User: A phenylalanine stands out near the C-terminus of my target, the bacterial damage-inducible protein DinB. How does my 87-residue minibinder meet it?

Target: MFTSIDDFAVSWKQECGQTQRIFNTLTDASLAQEVSPQDRTLGRIAWHLVTVIQEMVSRTGLKLEEPEPSEPIPATAKEIADQYAKTTNALLEAVQSQWTDQTLLEVKDMYGQSWPNGLTLELLISHQTHHRGQMTVLMRQAGLVVPGVYGPAREEWKTFMNMEAPAL

Starting binder: HKLSLKEKRKILKEKLKEFKKVVSEDSAYNLSDYIKNIESADMDDLLNIYYKVKYYKDELSEEEYDALMDILGEIAKDVMESIMKKR

Co-folded model of the target and the binder:
């Protein structure tokens, strides 16, 4: 869990940068991609990553503006990507202006469990990385060329670096 | 004289300062962060910049876009070649 606001800020910026390039690759058509009719679509998962930020931290006492509604999802990929950027920046600014390292130690009621705010911030990142993994698979199934996460994707070897990708 | 990686990063830094003047963004990790950290930018940072330039392509002239993409690609190749040599 986080015990330093500055450590959170470094981690949040790093992880959100990687997620943002994924969001910036979405197309309007790709938002409908799904594994099955009973599962979340790509657009639903993407929008969940935006709305969950405010929804989760609302229980910590952190003051943010009203969250965007969970339904309907925005009609365009651009709107989803822009709102992700705005919401992630708003969270960082709010944490840096309203909280101290001591605030991270405060225990809050989270979904019927008691855990410190520093754990809630860690879970925001962990939950985001989980769903980002789901998004990259759905994006490949939708026919998109997906940005690399924690390193270049196979296409980026040639298109970005003008190098041949490793055999794997 | 072939440009060093350090010289290429300095060129990218100045081009990002000009890019920042023509875009409006509201994100947790923005162009100011990339500019500040450009000398130590790793592969993930370079990919983030690359996709940010692509996202705001319409705010750039074709010449500005191509120059940014060319220098980004050169730096990324140098970084990857360095990583591969350490294996």
């Amino acid at each position: 869990m986080f015990t330093s606001i500055d450590d959170f800020a470094v981690s949040w910026k790093q992880e959100c940068g990687q997620t943002q390039r994924i969001f910036n690759t979405l197309t309007d058509a790709s938002l409908a991609q799904e594994v099955s009719p009973q599962d979340r679509t790509l657009g639903r998962i993407a929008w969940h990553l935006v709305t969950v930020i405010q929804e989760m931290v609302s229980r910590t006492g952190l003051k943010l503006e009203e969250p965007e509604p969970s339904e309907p999802i925005p009609a365009t990929a651009k709107e989803i990507a822009d709102q992700y950027a705005k919401t992630t920046n708003a969270l960082l600014e709010a944490v840096q202006s309203q909280w101290t390292d001591q605030t991270l130690l405060e225990v809050k009621d989270m979904y019927g469990q008691s855990w410190p705010n520093g754990l809630t911030l860690e879970l925001l990142i962990s939950h985001q990385t989980h769903h980002r993994g789901q998004m990259t698979v759905l994006m490949r199934q939708a026919g998109l060329v997906v940005p690399g996460v924690y390193g270049p994707a196979r296409e980026e070897w040639k298109t970005f670096m003008n190098m041949e990708a490793p055999a794997l | 004289h072939k440009l060093s990686l350090k010289e290429k990063r300095k060129i990218l830094k100045e081009k990002l300062k000009e890019f920042k003047k023509v875009v409006s963004e509201d994100s947790a990790y923005n162009l100011s962060d990339y500019i500040k950290n450009i000398e130590s930018a790793d592969m993930d940072d370079l990919l983030n910049i690359y996709y940010k330039v692509k996202y705001y392509k319409d705010e750039l002239s074709e010449e500005e876009y191509d120059a940014l993409m060319d220098i980004l690609g050169e730096i990324a190749k140098d970084v990857m070649e360095s990583i591969m040599k350490k294996r």

Model: The binder's third and fourth helices gather around that residue, Phe160. The third also meets target Arg21, while the second reaches target Lys13 and Asn89. All structures and binding outcomes here are computed, not measured.

User: True or false: the binder mutation M43F strengthens binding.

Model: True, predicted binding improves, and M43F is carried forward. Met43, in the third helix, rests against target Pro152 and Met161. Phenylalanine keeps both and adds Gly151 and Phe160, so its broad ring probably covers this nonpolar patch better.

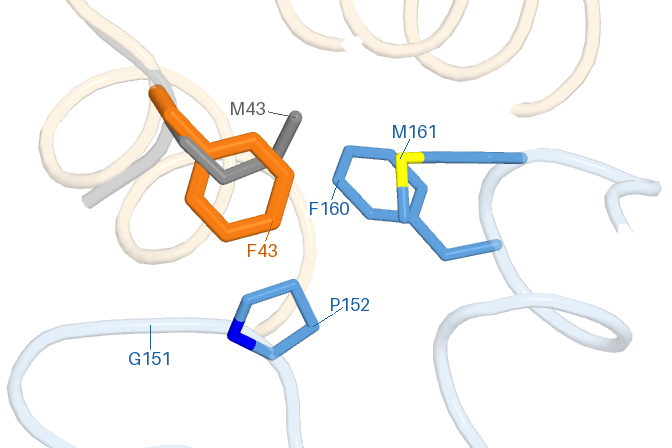
M43F beside target Gly151, Pro152, Phe160 and Met161, with the old side chain gray, the new one orange and target residues blue. Each close-up shows one of several predicted models, with close polar atoms joined by dashes; only those that persist from model to model count as bonds in the text.

User: What happens to binding if Y29W and Y55R are added?

Model: It likely stays put, so neither is kept. Trp29 gives up tyrosine's contact with target Lys13. Tyr55 lies against target Asn24 and hydrogen-bonds to Asp82, whereas arginine bonds to Asn24, perhaps compensating.

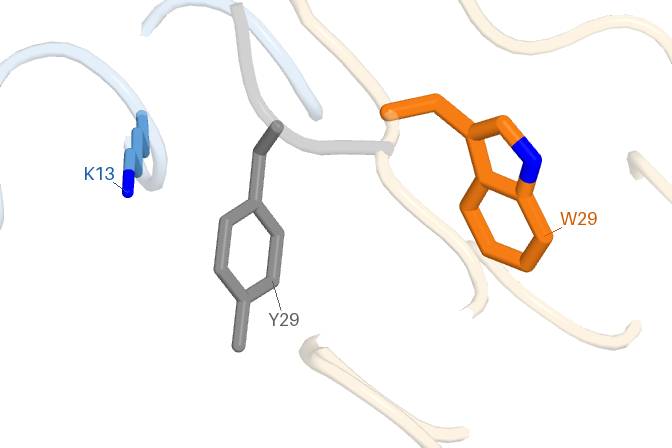
Y29W near target Lys13.

User: How does S82A affect recognition of the target?

Model: Predicted recognition looks essentially the same, and serine stays. Neither side chain at this fourth-helix position makes a lasting contact with DinB.

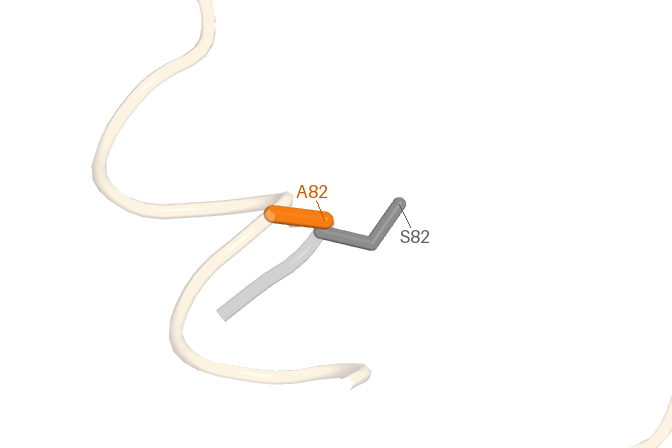
S82A, with no target residue close enough to draw.

User: True or false: L47I with N48D strengthens binding.

Model: False; modelled binding gets weaker, and both are dropped. In the third helix, Leu47 touches target Arg21, Gly148, Glu156 and Phe160, while isoleucine retains only the last two. Asp48 replaces asparagine's hydrogen bond to Arg21 with a salt bridge, but binder Asp44 loses its own bridge there. Isoleucine's earlier branching may fit poorly, though it isn't tested alone.

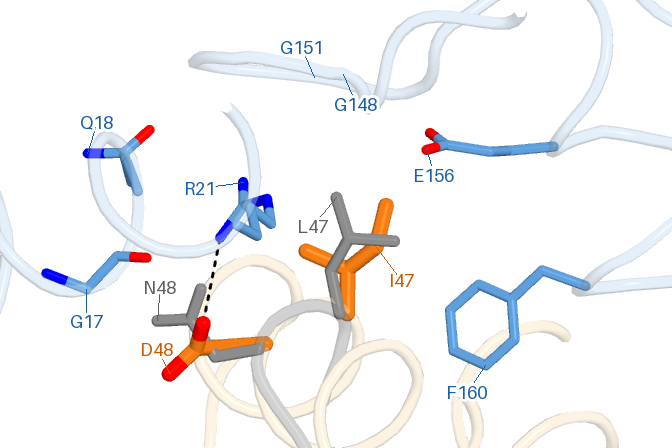
L47I and N48D around target Arg21, Gly148, Glu156 and Phe160.

User: What happens in the L47K, L72F variant?

Model: Binding likely drops sharply, so both leucines stay. Lys47 forms a salt bridge with target Glu156 but brings its positive charge close to Arg21, and repulsion may outweigh the gain. Binder position 72 only grazes target Phe160 with either side chain.

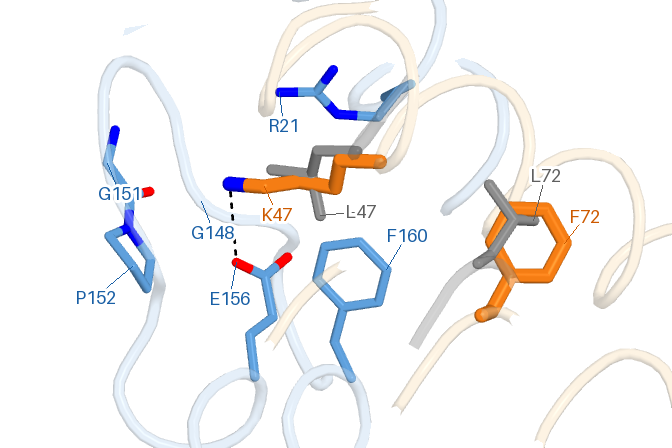
L47K and L72F with target Arg21, Gly151, Glu156 and Phe160.

User: Help me understand the effect of F43Y with N48D.

Model: Recognition is predicted to be much the same, and neither is adopted. Tyr43 keeps the ring's contacts with target Pro152, Phe160 and Met161, losing Gly151. Asp48 again pairs with target Arg21, which hints that isoleucine is the costlier half of L47I with N48D.

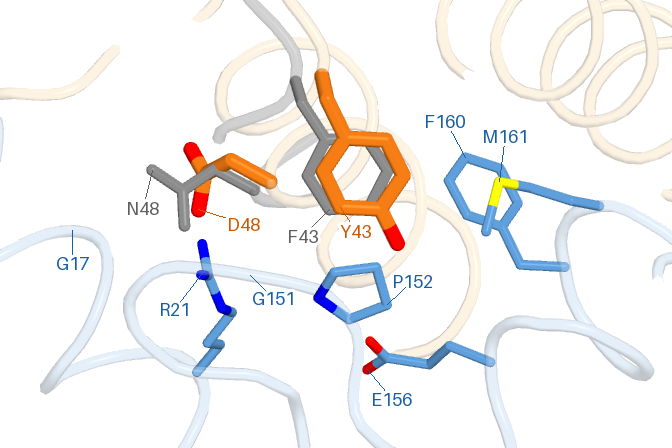
F43Y and N48D with target Arg21, Pro152, Phe160 and Met161.

User: True or false: D26F with D42N tightens binding.

Model: False; computed binding is essentially unchanged, so the best design so far still carries only M43F. In the second helix, Phe26 settles against target Ala85 and Lys86, which aspartate merely brushes, without evident benefit. Binder loop position 42 has no stable target contact either way.

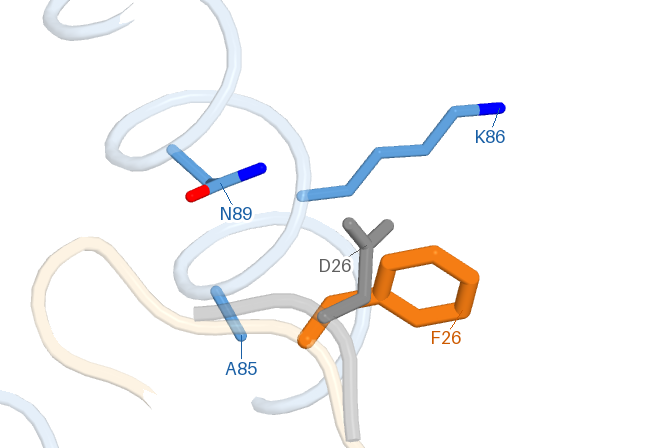
D26F near target Ala85, Lys86 and Asn89.

User: What happens to binding with S27Y and Y29Q?

Model: It likely goes up, making this the best design so far. Ser27 scarcely reaches DinB, but tyrosine lies against target Gln20 and Ala85 and hydrogen-bonds to Gln20, Asn24 and Asp82. Gln29 loses tyrosine's contact with target Lys13. A long ring with a polar tip plausibly suits position 27, although the two mutations aren't separated.

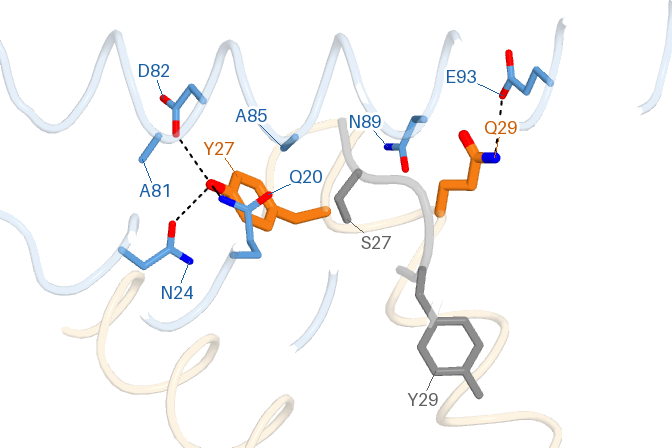
S27Y and Y29Q near target Gln20, Asn24, Asp82 and Ala85, with the old binder laid onto the new pose.

User: What do D26W and M80L do to recognition?

Model: Predicted recognition suffers badly, and both are discarded. Trp26 keeps target Lys86 but loses Ala85 and a backbone hydrogen bond to Asn89. In the fourth helix, Met80 spans target Pro152, Trp157, Met161 and Met163, while the shorter, branched leucine reaches only Trp157 and Met161. Either loss could matter.

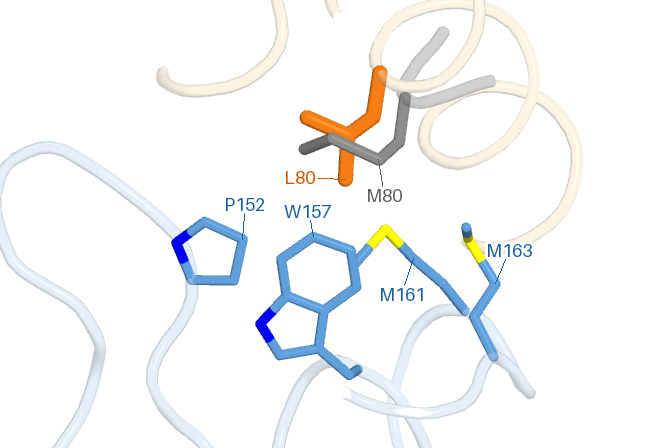
M80L among target Pro152, Trp157, Met161 and Met163.

User: True or false: Q29K with E59D strengthens binding.

Model: True, modelled binding improves, and both join the best design so far. Where glutamine has no settled partner, Lys29 forms a salt bridge with target Glu93. Binder position 59 holds no lasting target contact before or after, so the charge pair is the likelier, though unproven, explanation.

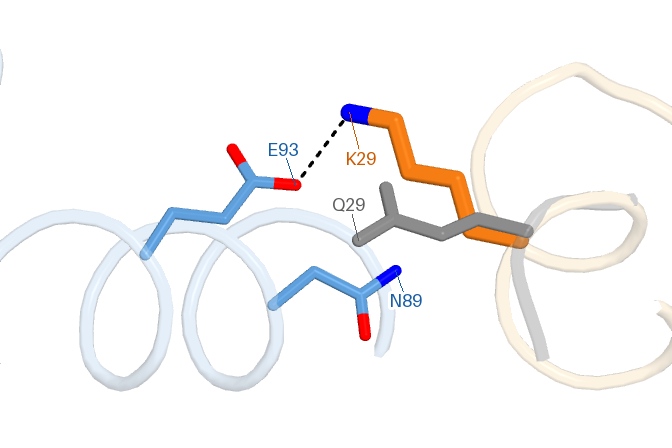
Q29K beside target Asn89 and Glu93.

User: What happens in the Y27R, N30Y variant?

Model: Binding likely falls steeply, so neither is kept. Arg27 loses all of tyrosine's contacts, and neighbouring Asp26 lets go of the target too. Tyr30 gains target Lys13, Asn89 and Leu92, where asparagine only skims Asn89, but that apparently cannot cover the loss.

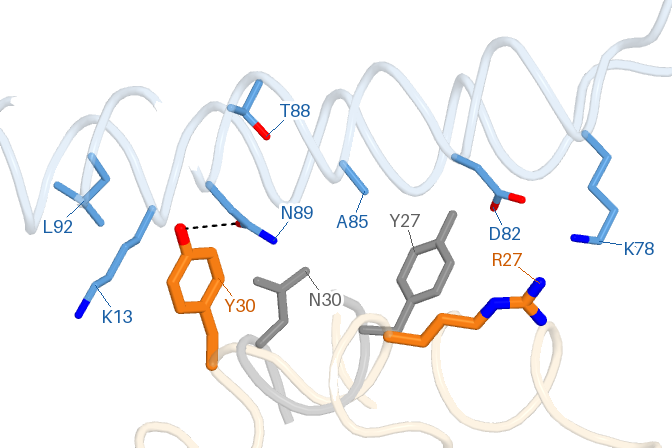
Y27R and N30Y with target Lys13, Asp82, Ala85, Asn89 and Leu92.

User: I wonder how Y55R with G73L affects recognition.

Model: It suffers greatly in the prediction, and both are set aside. Arg55 loses tyrosine's hydrogen bond to target Asp82 and sits near the like-charged Lys78. Leu73 presses on target Phe160, which glycine hardly meets, while binder Phe43 and Ala76 lose target Met161. Since Y55R is tolerated alongside Y29W, crowding by leucine is plausible. However, binder Tyr27, absent from that earlier variant, also loses its Asp82 bond here.

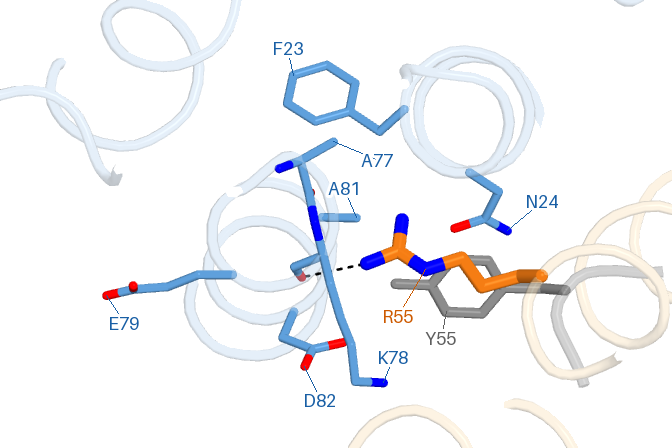
Y55R near target Asn24, Lys78 and Asp82.

User: True or false: Y51I with E81F improves binding.

Model: False; binding is predicted to be far weaker, and neither is retained. Binder Tyr51 lies against target Arg21, Pro147 and Glu156 and hydrogen-bonds to Glu156, while binder Glu81 touches target Met163. The variant has no reliable modelled arrangement, so blaming the missing ring and hydroxyl is conjecture.

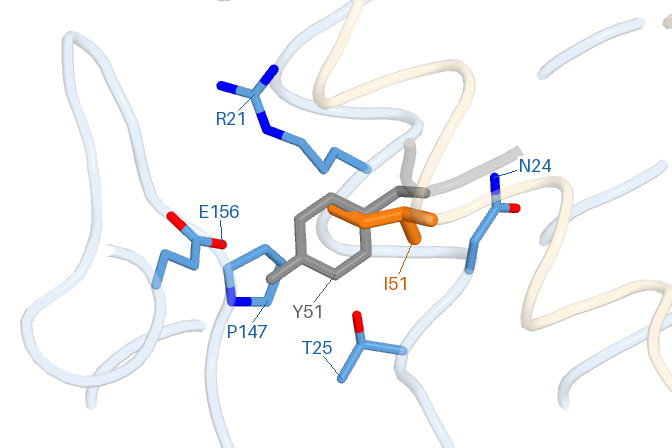
Y51I with target Arg21, Pro147 and Glu156.

User: What happens to binding with Y27W and L46V?

Model: It likely goes down a long way, so both are dropped. Trp27 touches only target Gln20 and makes none of tyrosine's hydrogen bonds, suggesting that a larger ring cannot replace the hydroxyl. Binder position 46 remains at the fringe of target Phe160, though binder Phe43 loses its contact there.

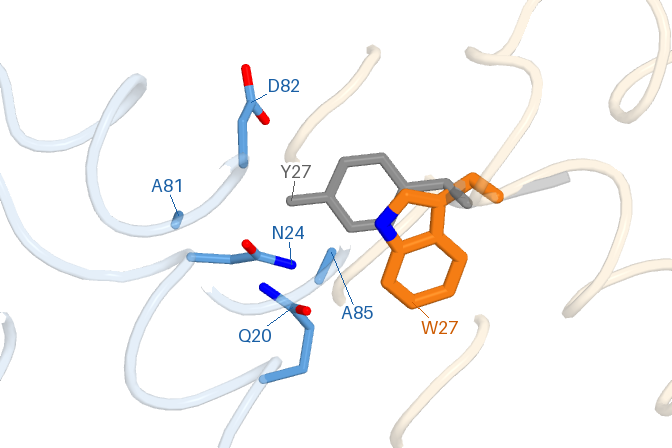
Y27W near target Gln20, Asn24, Asp82 and Ala85.

User: Explain the effect of N48D with K52L on recognition.

Model: Computed recognition looks about the same, and the best design so far stands. Asp48 keeps target Gly17 and again swaps a hydrogen bond with Arg21 for a salt bridge, apparently an even trade. Lys52 has no regular target partner, and leucine only brushes target Asn24.

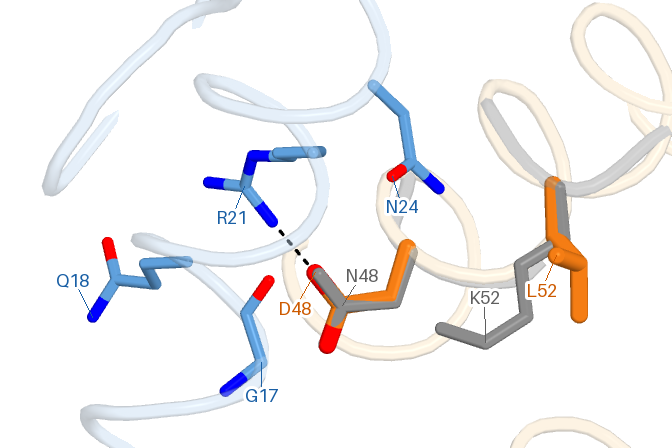
N48D and K52L with target Gly17, Gln18, Arg21 and Asn24.

User: True or false: L46W with N48L strengthens binding.

Model: False; expected binding is much weaker, and neither is kept. Leu48 cannot supply asparagine's hydrogen bond to target Arg21, and tryptophan might crowd target Phe160, which Leu46 just skirts. Both ideas are tentative, because this variant cannot be placed on DinB with confidence.

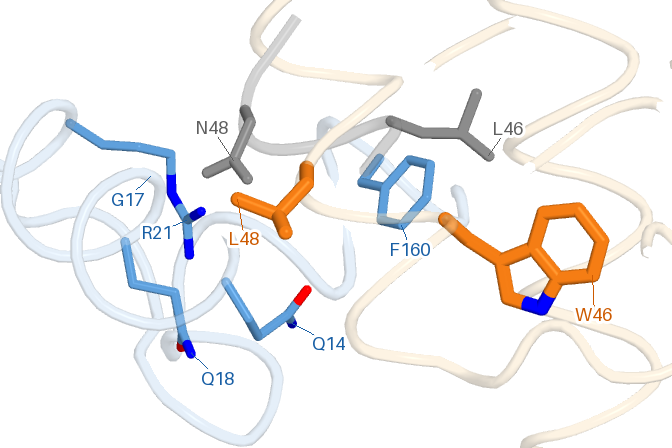
L46W and N48L with target Gly17, Arg21 and Phe160.

User: Which design comes out best overall?

Model: The one carrying S27Y, Y29K (by way of glutamine), M43F and E59D. It is predicted to bind far better than the start, with a confidently modelled interface.

Final binder: HKLSLKEKRKILKEKLKEFKKVVSEDYAKNLSDYIKNIESADFDDLLNIYYKVKYYKDDLSEEEYDALMDILGEIAKDVMESIMKKR

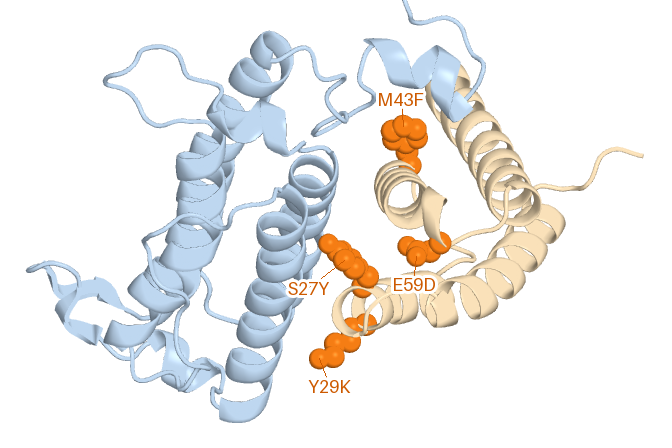
The final complex, with the target pale blue, the binder pale orange and side chains that differ from the start as orange spheres.

User: What does this target want from a binder?

Model: The predictions favor nonpolar cover over target Pro152, Trp157, Phe160, Met161 and Met163. The binder provides it with an aromatic ring at 43 and flexible Met80, supported by Tyr50, Ala76 and Met84.

Around target Arg21, they favor binder Leu47 and Tyr51 for packing, with Asp44 and either asparagine or aspartate at 48 as polar partners. Binder Tyr27 and Tyr55 bring hydrogen-bonding rings to the patch formed by target Gln20, Asn24 and Asp82. Binder Lys29 and Asp33 offer opposite charges to target Glu93 and Lys13, respectively.

They argue against lysine at binder position 47, arginine or tryptophan at 27, bulk at 73, and branched nonpolar replacements at 48, 51 or 80. Each warning comes from paired mutations, so the blame on any single position remains an inference.